# Nanobody design against an archaeal DUF424 family protein

Target sequence: MYVKFHIKGDRTVVAICDKDLIGKTLEDKKQCIEITERFYKGEKKTEKEVAVILQEATNINIIGKKSIALAIKQGVLDKEAVRKIKRIPHAQIYEGN

Starting nanobody, numbered sequentially like the target: QVQLVESGGGLVQAGGSLRLSCAASGRTVSSYSVGWFRQAPGKERESVAAIMWSRGITHYADSVKGRFTISRDNSKNTVYLQMNSLKPEDTAVYYCAAARFVLLLLEGRPDYWGQGTQVTVSS

Structure prediction before any mutation:
């Protein structure tokens, strides 16, 4: 999985993405998601390393079957909050405090 | 910006104890994870312990598990390293460090470093 940390002042966003999605544009009649290198292509991380990030980060943009499955396994994402585009699961995770 | 100041280092006999303190200052200190590193002469700097500020989850190097305890006091913006059952191989300069995410600390890639405090354990 790729992980990219976006830090601006006090705000953080962690972008988490399955490796094979980088550079794709997913589009249907209702929505379009561009999986750009600028936002998503961070460093490669193992599942164990991503699990640590998922327990700490408060604002996560996550896309891909492998990445979403891990977030559900870690208890930080309910499967009811998962959305799909072209059968690819994605979510935005917010945690207060 | 975050500033880190270590204290509590010194000379101690094997089997003894020391408590290191890392005083952190800055408006966003609570947004950082804090950890301790050490560097012995002729060796690479290594991670010793880290604490997630927001959740208080701790991580330890295998060489210090059961002997060292990392803790925090949010009211003082201070992180402590309690070092018990000290061995001569624990002799090193100990550094406090901070990063936005604990994984970055564990990878040896903090945003901020303290100046270090010497710990010497005699046999």
């Amino acid at each position: 999985m790729y992980v990219k940390f976006h830090i601006k002042g006090d705000r953080t966003v962690v972008a988490i993405c399955d490796k094979d999605l980088i550079g794709k544009t997913l589009e249907d009649k209702k929505q379009c998601i561009e999986i750009t290198e600028r936002f998503y292509k961070g460093e490669k991380k193992t599942e164990k390393e991503v699990a640590v990030i998922l327990q700490e980060a408060t604002n996560i943009n996550i896309i891909g079957k492998k990445s979403i499955a891990l977030a559900i396994k870690q208890g930080v994402l309910d499967k009811e909050a998962v959305r799909k585009i072209k059968r690819i699961p994605h979510a935005q995770i917010y945690e207060g405090n | 910006q975050v500033q880190l100041v270590e204290s509590g280092g010194g000379l101690v006999q094997a089997g003894g104890s020391l408590r290191l303190s890392c005083a952190a200052s800055g408006r966003t200190v609570s947004s950082y994870s804090v950890g301790w590193f050490r560097q012995a002469p002729g060796k690479e700097r290594e991670s010793v312990a880290a604490i997630m500020w927001s959740r208080g989850i701790t991580h330890y190097a295998d060489s210090v598990k059961g002997r060292f305890t990392i803790s925090r006091d949010n009211s003082k913006n201070t992180v402590y390293l309690q070092m018990n059952s000290l061995k001569p191989e624990d002799t090193a300069v100990y550094y406090c460090a901070a990063a936005r995410f604990v994984l970055l600390l564990l990878e040896g890639r903090p945003d901020y470093w303290g100046q270090g405090t010497q710990v010497t354990v005699s046999s």

Every structure here is computed, and every statement about binding rests on a prediction rather than a measurement.

## Trial 1: R100Q

The R100Q form was predicted to perform far worse than the starting design, the first incumbent. In the binder's CDR3, R100 had rested against target I7 and hydrogen-bonded to the backbone of target G9. Glutamine is shorter and uncharged, and may have been unable to do both jobs. The variant could not be placed reliably on the target, so its contacts were unknown.

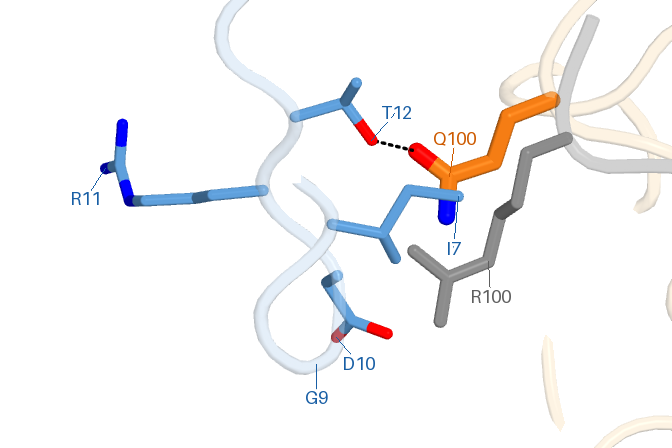
R100Q near target I7, G9, D10 and T12, with the old side chain in gray, the new one in orange and target residues in blue. Each close-up shows one of several predicted models, with close polar atoms joined by dashes; a bond that most other predictions lack is treated as absent in the text.

## Trial 2: F101L

Applied to this binder, F101L was predicted to be highly detrimental. The CDR3 ring had touched target F5, I7, T12 and V14 on the strands, along with E56 and A57, a largely nonpolar pocket. No dependable model of the complex emerged. Leucine is also hydrophobic, but its short, branched side chain may not have reached far enough.

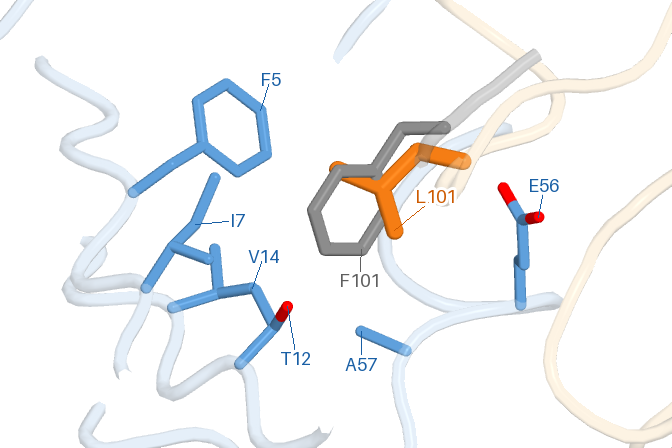
F101L with target F5, I7, T12, V14, E56 and A57.

## Trial 3: R100S

In the R100S variant, the binder's modelled hold was much weaker, and its position on the target was again uncertain. Serine has neither arginine's long stem to lay against target I7 nor its reach toward the G9 backbone, which plausibly explained the loss.

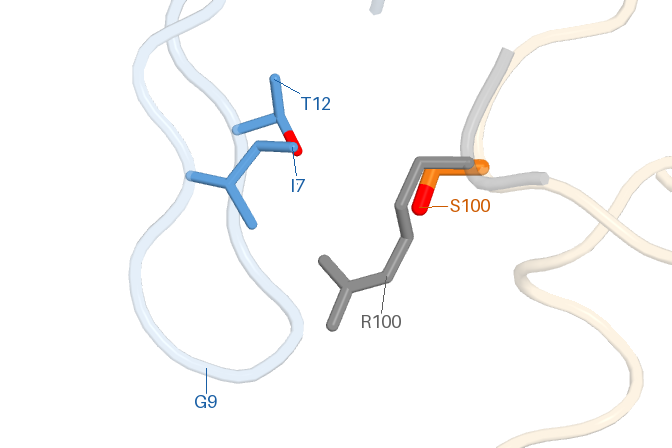
R100S beside target I7, G9 and T12.

## Trial 4: T28N

T28N stabilized the predicted complex. In CDR1, threonine had only grazed target D10, a loop residue, whereas asparagine formed a hydrogen bond with it. An amide that reaches slightly farther and donates hydrogen bonds suits an aspartate, and this was the likely source of the gain. The variant became the incumbent.

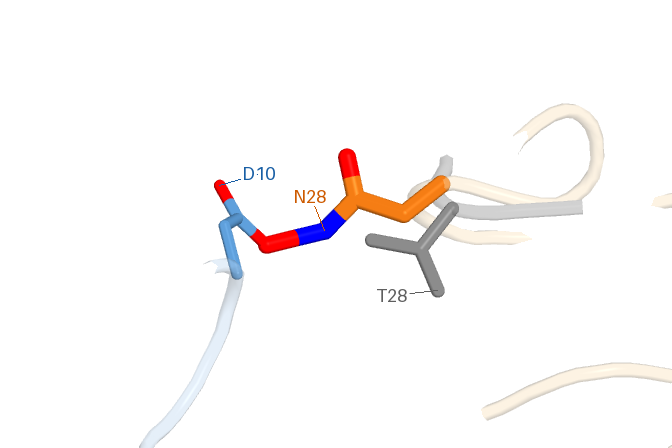
T28N next to target D10.

## Trial 5: F101M

The computed verdict on F101M was essentially unchanged binding. Methionine kept target F5, E56 and A57 and added I53, but gave up I7, T12 and V14. Elsewhere, binder S31 gained a hydrogen bond to the target D10 backbone and binder R100 gained one to T12, while the bond from N28 disappeared.

A long, flexible nonpolar chain could apparently stand in for the ring where leucine could not. The incumbent kept F101.

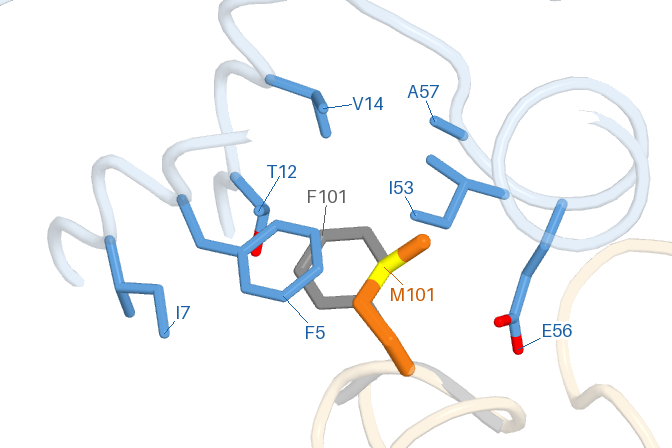
F101M among target F5, I7, T12, V14, I53, E56 and A57.

## Trial 6: R100N

The R100N swap decreased the binder's predicted affinity. Asparagine still touched target I7 but lost the hydrogen bonds that arginine made, in this incumbent, to the backbones of G9 and D10. A salt bridge between binder R55 and target E95 also vanished. With three shorter, neutral replacements all falling behind, arginine's reach and charged tip seemed to matter.

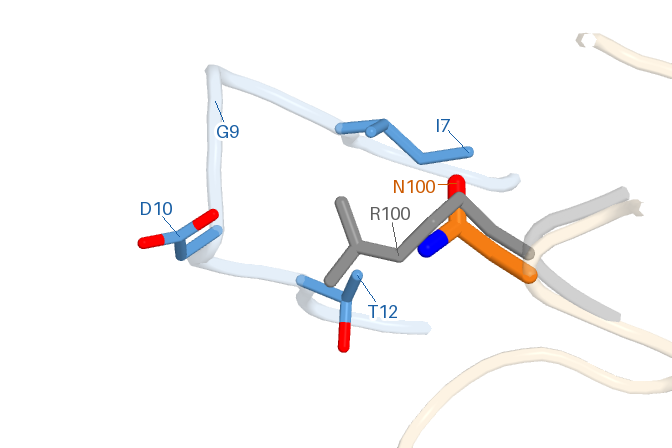
R100N alongside target I7, G9, D10 and T12.

## Trial 7: S54R

The S54R form performed far better than the incumbent in the predictions. The CDR2 serine had made only glancing contact with target Q55 and E56. Arginine lay against E56 and formed a salt bridge with E95, so a long cation appeared well matched to this acidic patch.

The gain came despite the loss of the hydrogen bond between binder N28 and target D10. The new incumbent carried T28N/S54R.

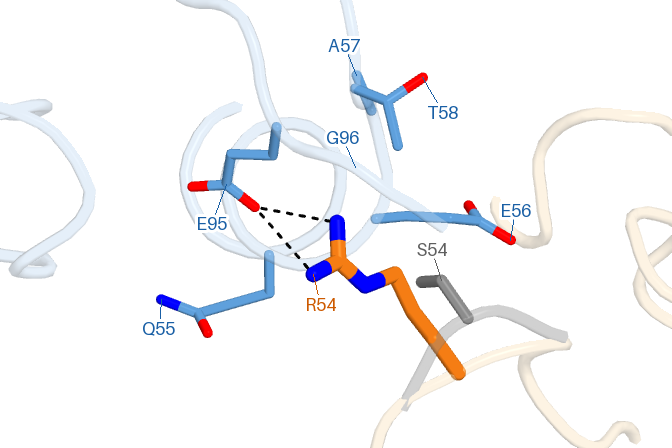
S54R with target Q55, E56, T58 and E95.

## Trial 8: N28Y/R109S

N28Y/R109S was predicted to be very damaging to binding. In CDR1, tyrosine extended the contact with target D10 to include G9. In CDR3, serine made no lasting contact, removing arginine's salt bridge to target E43 as well as its proximity to the like-charged K45. Binder R54 picked up target T58, but F101 lost target I7 and L104 lost target F5.

The missing salt bridge was a plausible cause, although neither swap was tried alone and the blame could not be assigned. Both were dropped.

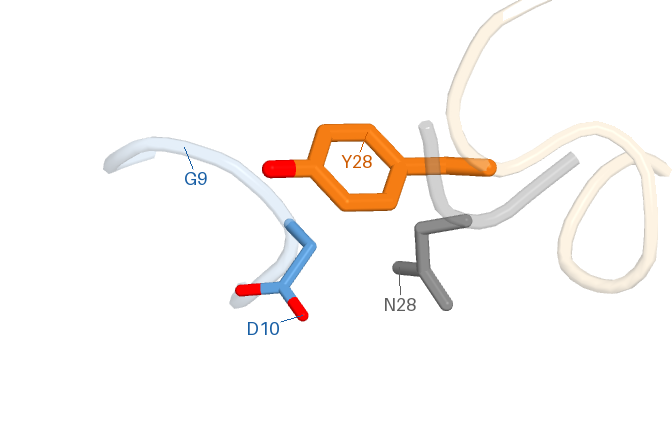
N28Y beside target G9 and D10.

## Trial 9: E107W

With E107W, the binder's computed grip was much weaker. The CDR3 glutamate had formed a salt bridge with target K45 while sitting near the acidic E43 and E49. Tryptophan leaned on target F5 and K45 and hydrogen-bonded to E49, and binder L103 traded target K45 for V52.

These new contacts seemingly could not replace the charge pair. An acid between two target acids might look like a flaw, yet removing it was costly.

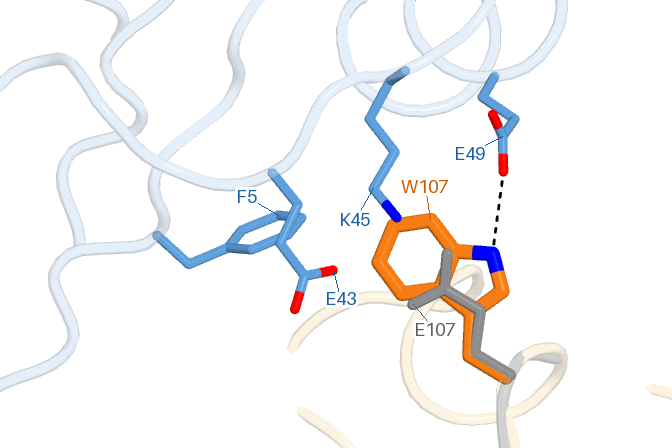
E107W among target F5, E43, K45 and E49.

## Trial 10: V34M

V34M left the predicted complex about as stable as before. Neither valine nor methionine at this CDR1 position made persistent contact with the target, consistent with the lack of effect. The incumbent stayed as it was.

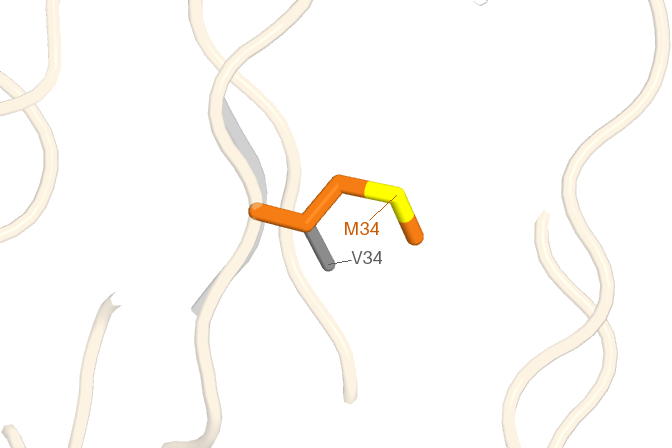
V34M, with no target residue near enough to be drawn.

## Trial 11: L104D

The computed verdict on L104D was sharply reduced binding. The CDR3 leucine had lain against target F5, while aspartate found no stable partner. Binder R100 and F101 both lost target I7, and L103 shifted from target K45 to V52. A new hydrogen bond from binder R54 to the target A57 backbone did not compensate.

A small, charged group is a poor partner for a phenyl ring, and the disturbance appeared to spread along the loop.

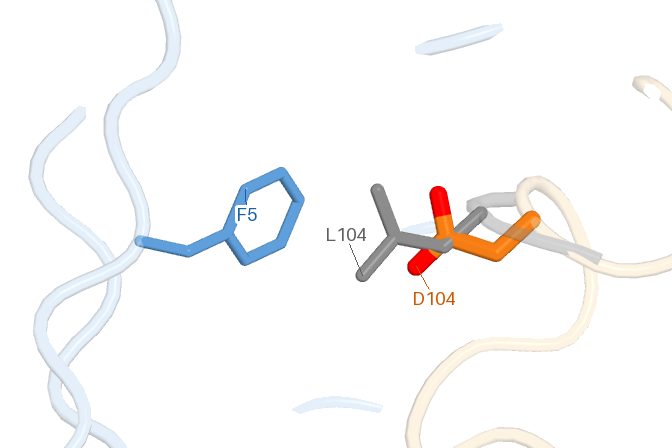
L104D next to target F5.

## Trial 12: E107K

The E107K swap greatly lowered the predicted affinity. Lysine formed a salt bridge with target E49, but now faced a like charge at K45. Binder L104 also lost target F5, while binder I57 gained contact with target Q55.

Taken with E107W, this suggested that the pairing with K45 was worth more than any interaction offered by E49.

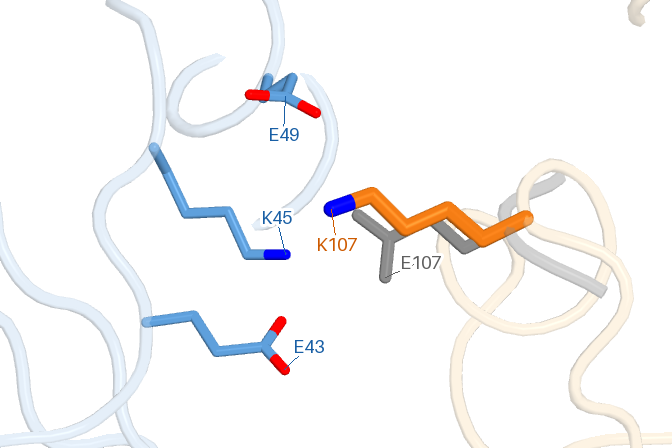
E107K near target E43, K45 and E49.

## Trial 13: V102Y

The V102Y form was modelled as on a par with the incumbent. This CDR3 residue kept its backbone hydrogen bond to target E56, while its side-chain contact moved from E56 to V52. Binder W53 and L103 gained hydrogen bonds with E56, and L103 reached target V52. In return, binder S33 lost its bond to E56, R100 lost target I7 and F101 lost target A57.

The changes seemed to cancel, with the backbone bond indifferent to the larger side chain. V102 was retained.

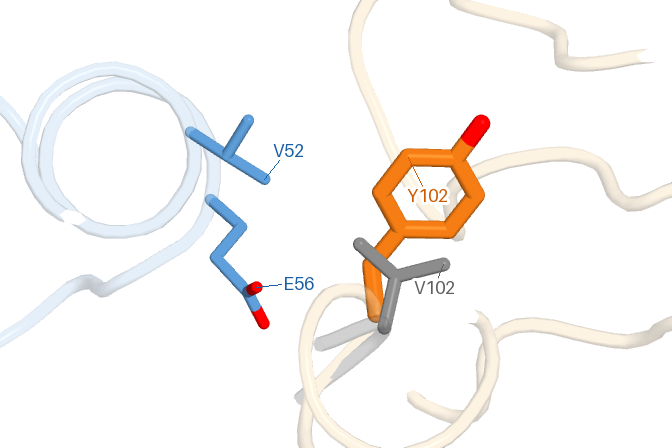
V102Y with target V52 and E56.

## Trial 14: M52K

M52K was predicted to be strongly detrimental to binding. The CDR2 methionine had covered target Q55 and E56, whereas lysine touched only E56 and formed no salt bridge. Binder S33 lost its hydrogen bond to E56, and W53 lost contact with target E56 and T58. Binder L103 gained target V52 and a backbone bond to E56.

Placing a cation near an acid was not enough. Methionine probably provided a fit that also supported its neighbors.

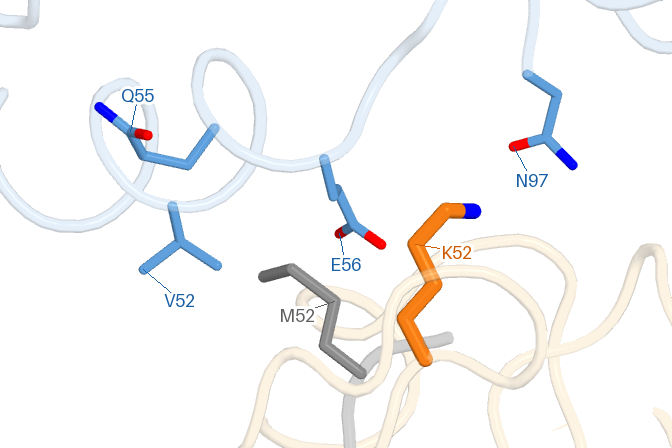
M52K beside target V52, Q55 and E56.

## Trial 15: F101L/L103Y

In the F101L/L103Y variant, the predicted hold was far weaker, and no trustworthy arrangement of the complex was found. The swaps altered both the binder's pocket-filling F101 and its CDR3 neighbor L103, which had rested on target K45, E49 and I53. F101L alone had been very harmful in trial 2, so this result said little about tyrosine at 103.

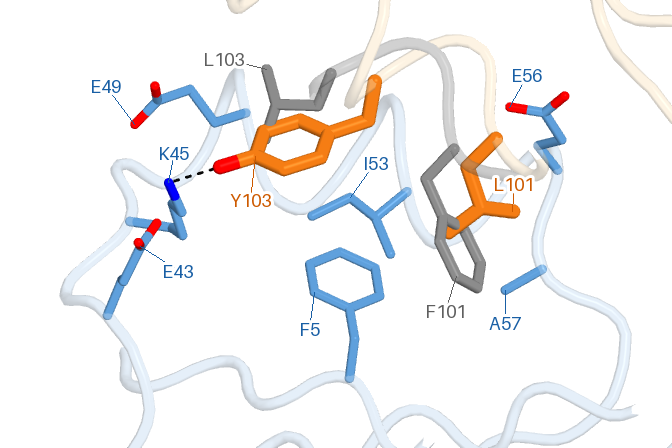
F101L/L103Y with target F5, K45, E49, I53, E56 and A57.

## Trial 16: M52H

M52H destabilized the modelled complex. Histidine touched target E56 and hydrogen-bonded to its backbone, but gave up Q55. As with lysine, binder L103 gained contacts with target V52 and E56, while S33 and W53 lost theirs with E56. Binder N28 also left target D10.

Both polar replacements thus disrupted the same neighbors, suggesting that methionine's flexible, nonpolar shape suited this spot.

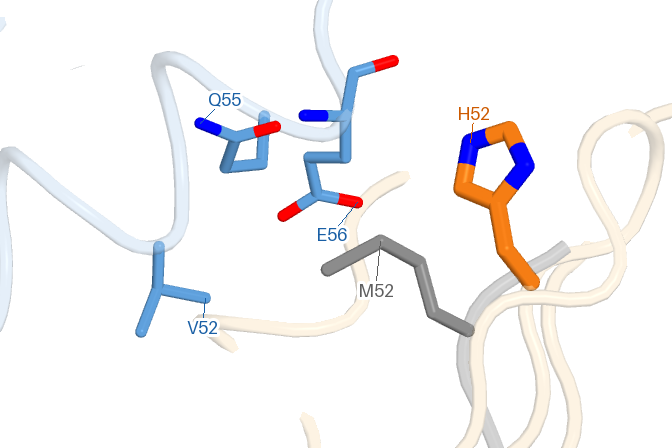
M52H near target V52, Q55 and E56.

## Trial 17: V34M/L104F

The computed verdict on V34M/L104F was improved binding. Binder residue 34 still stayed clear of the target, and phenylalanine at 104 contacted target F5, as leucine had. Since V34M alone had been neutral on the same incumbent, L104F was the likely contributor. The contacts did not reveal why, but a broader aromatic surface may have fitted F5 better. Both swaps were carried forward.

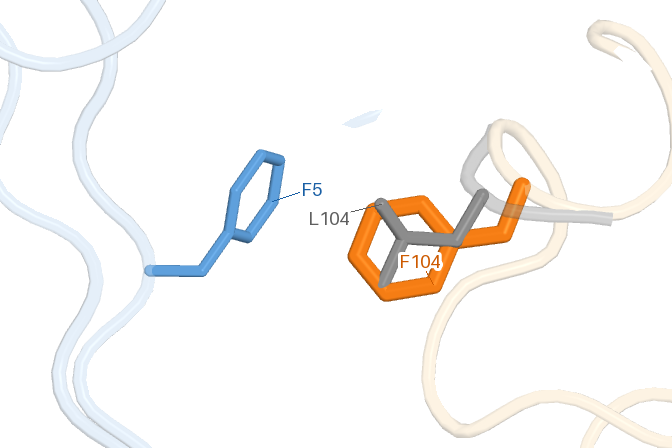
L104F next to target F5.

## Trial 18: N28G

The N28G swap did not appreciably alter the predicted affinity. Glycine gave up the contact with target D10, while binder R100 gained packing against that residue. Asparagine's hydrogen bond had already gone in trial 7, which may explain why its side chain was now dispensable. The incumbent kept N28.

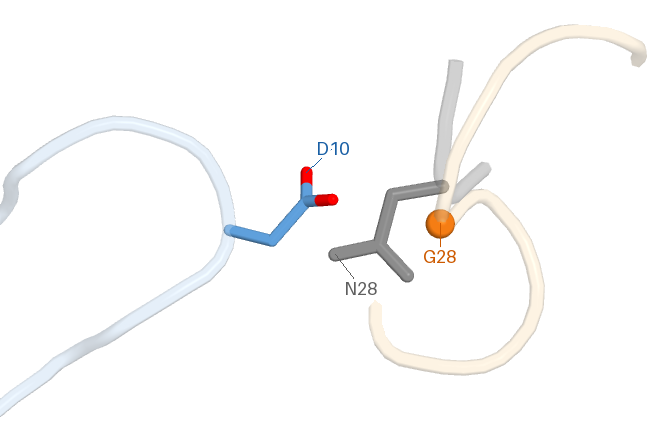
N28G beside target D10.

## Trial 19: F101E

The F101E form was predicted to perform far worse than the incumbent, and could not be positioned on the target with any certainty. Glutamate would have put a negative charge into the largely nonpolar pocket and close to target E56. The cost of burying that charge, together with repulsion, was a likely explanation.

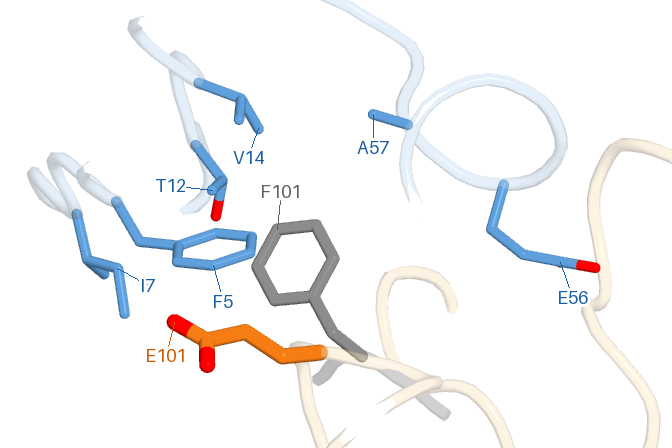
F101E among target F5, I7, T12, V14, E56 and A57.

## The best design and what the target wants

The best design came from trial 17 and carried T28N/V34M/S54R/L104F. It was predicted to bind far better than the start, with a confidently modelled interface.

Final sequence: QVQLVESGGGLVQAGGSLRLSCAASGRNVSSYSMGWFRQAPGKERESVAAIMWRRGITHYADSVKGRFTISRDNSKNTVYLQMNSLKPEDTAVYYCAAARFVLFLLEGRPDYWGQGTQVTVSS

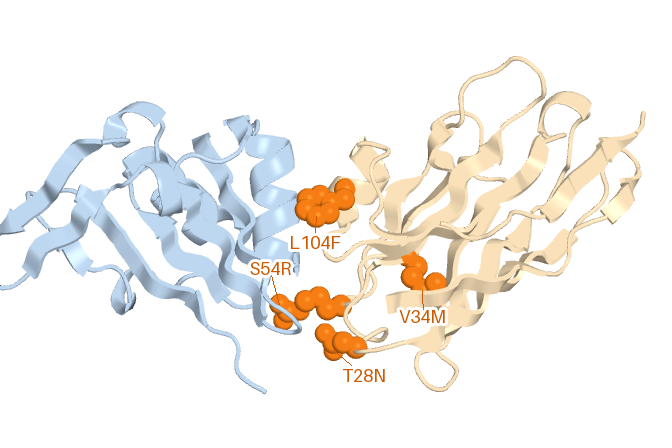
The whole final complex, with the target in pale blue, the binder in pale orange and the side chains that differ from the start as orange spheres.

The predictions favored a hydrophobic center in CDR3. Binder position 101 needed a nonpolar side chain with enough reach for the pocket around target F5, with phenylalanine and methionine serving about equally. Position 104 favored an aromatic ring against F5. L103 lay on target K45, E49 and I53, though it was never changed alone.

Around that center, they favored specific charges: binder R100 reaching the backbone of target G9 and D10, R54 pairing with target E95, and E107 pairing with target K45. Binder R109 paired with target E43, but its separate value remained uncertain. Target E56 was a hub, met by binder S33, M52, W53, R54, F101 and V102, and methionine was the preferred residue at 52. Binder positions 34 and 102 tolerated the larger residues tried, while 28 mattered little by the end.

The predictions argued against shortening R100, putting leucine at 101, placing acids at 101 or 104, making 52 polar, or giving up the acid at 107. A new hydrogen bond or salt bridge was no guarantee of progress when it displaced contacts already in place.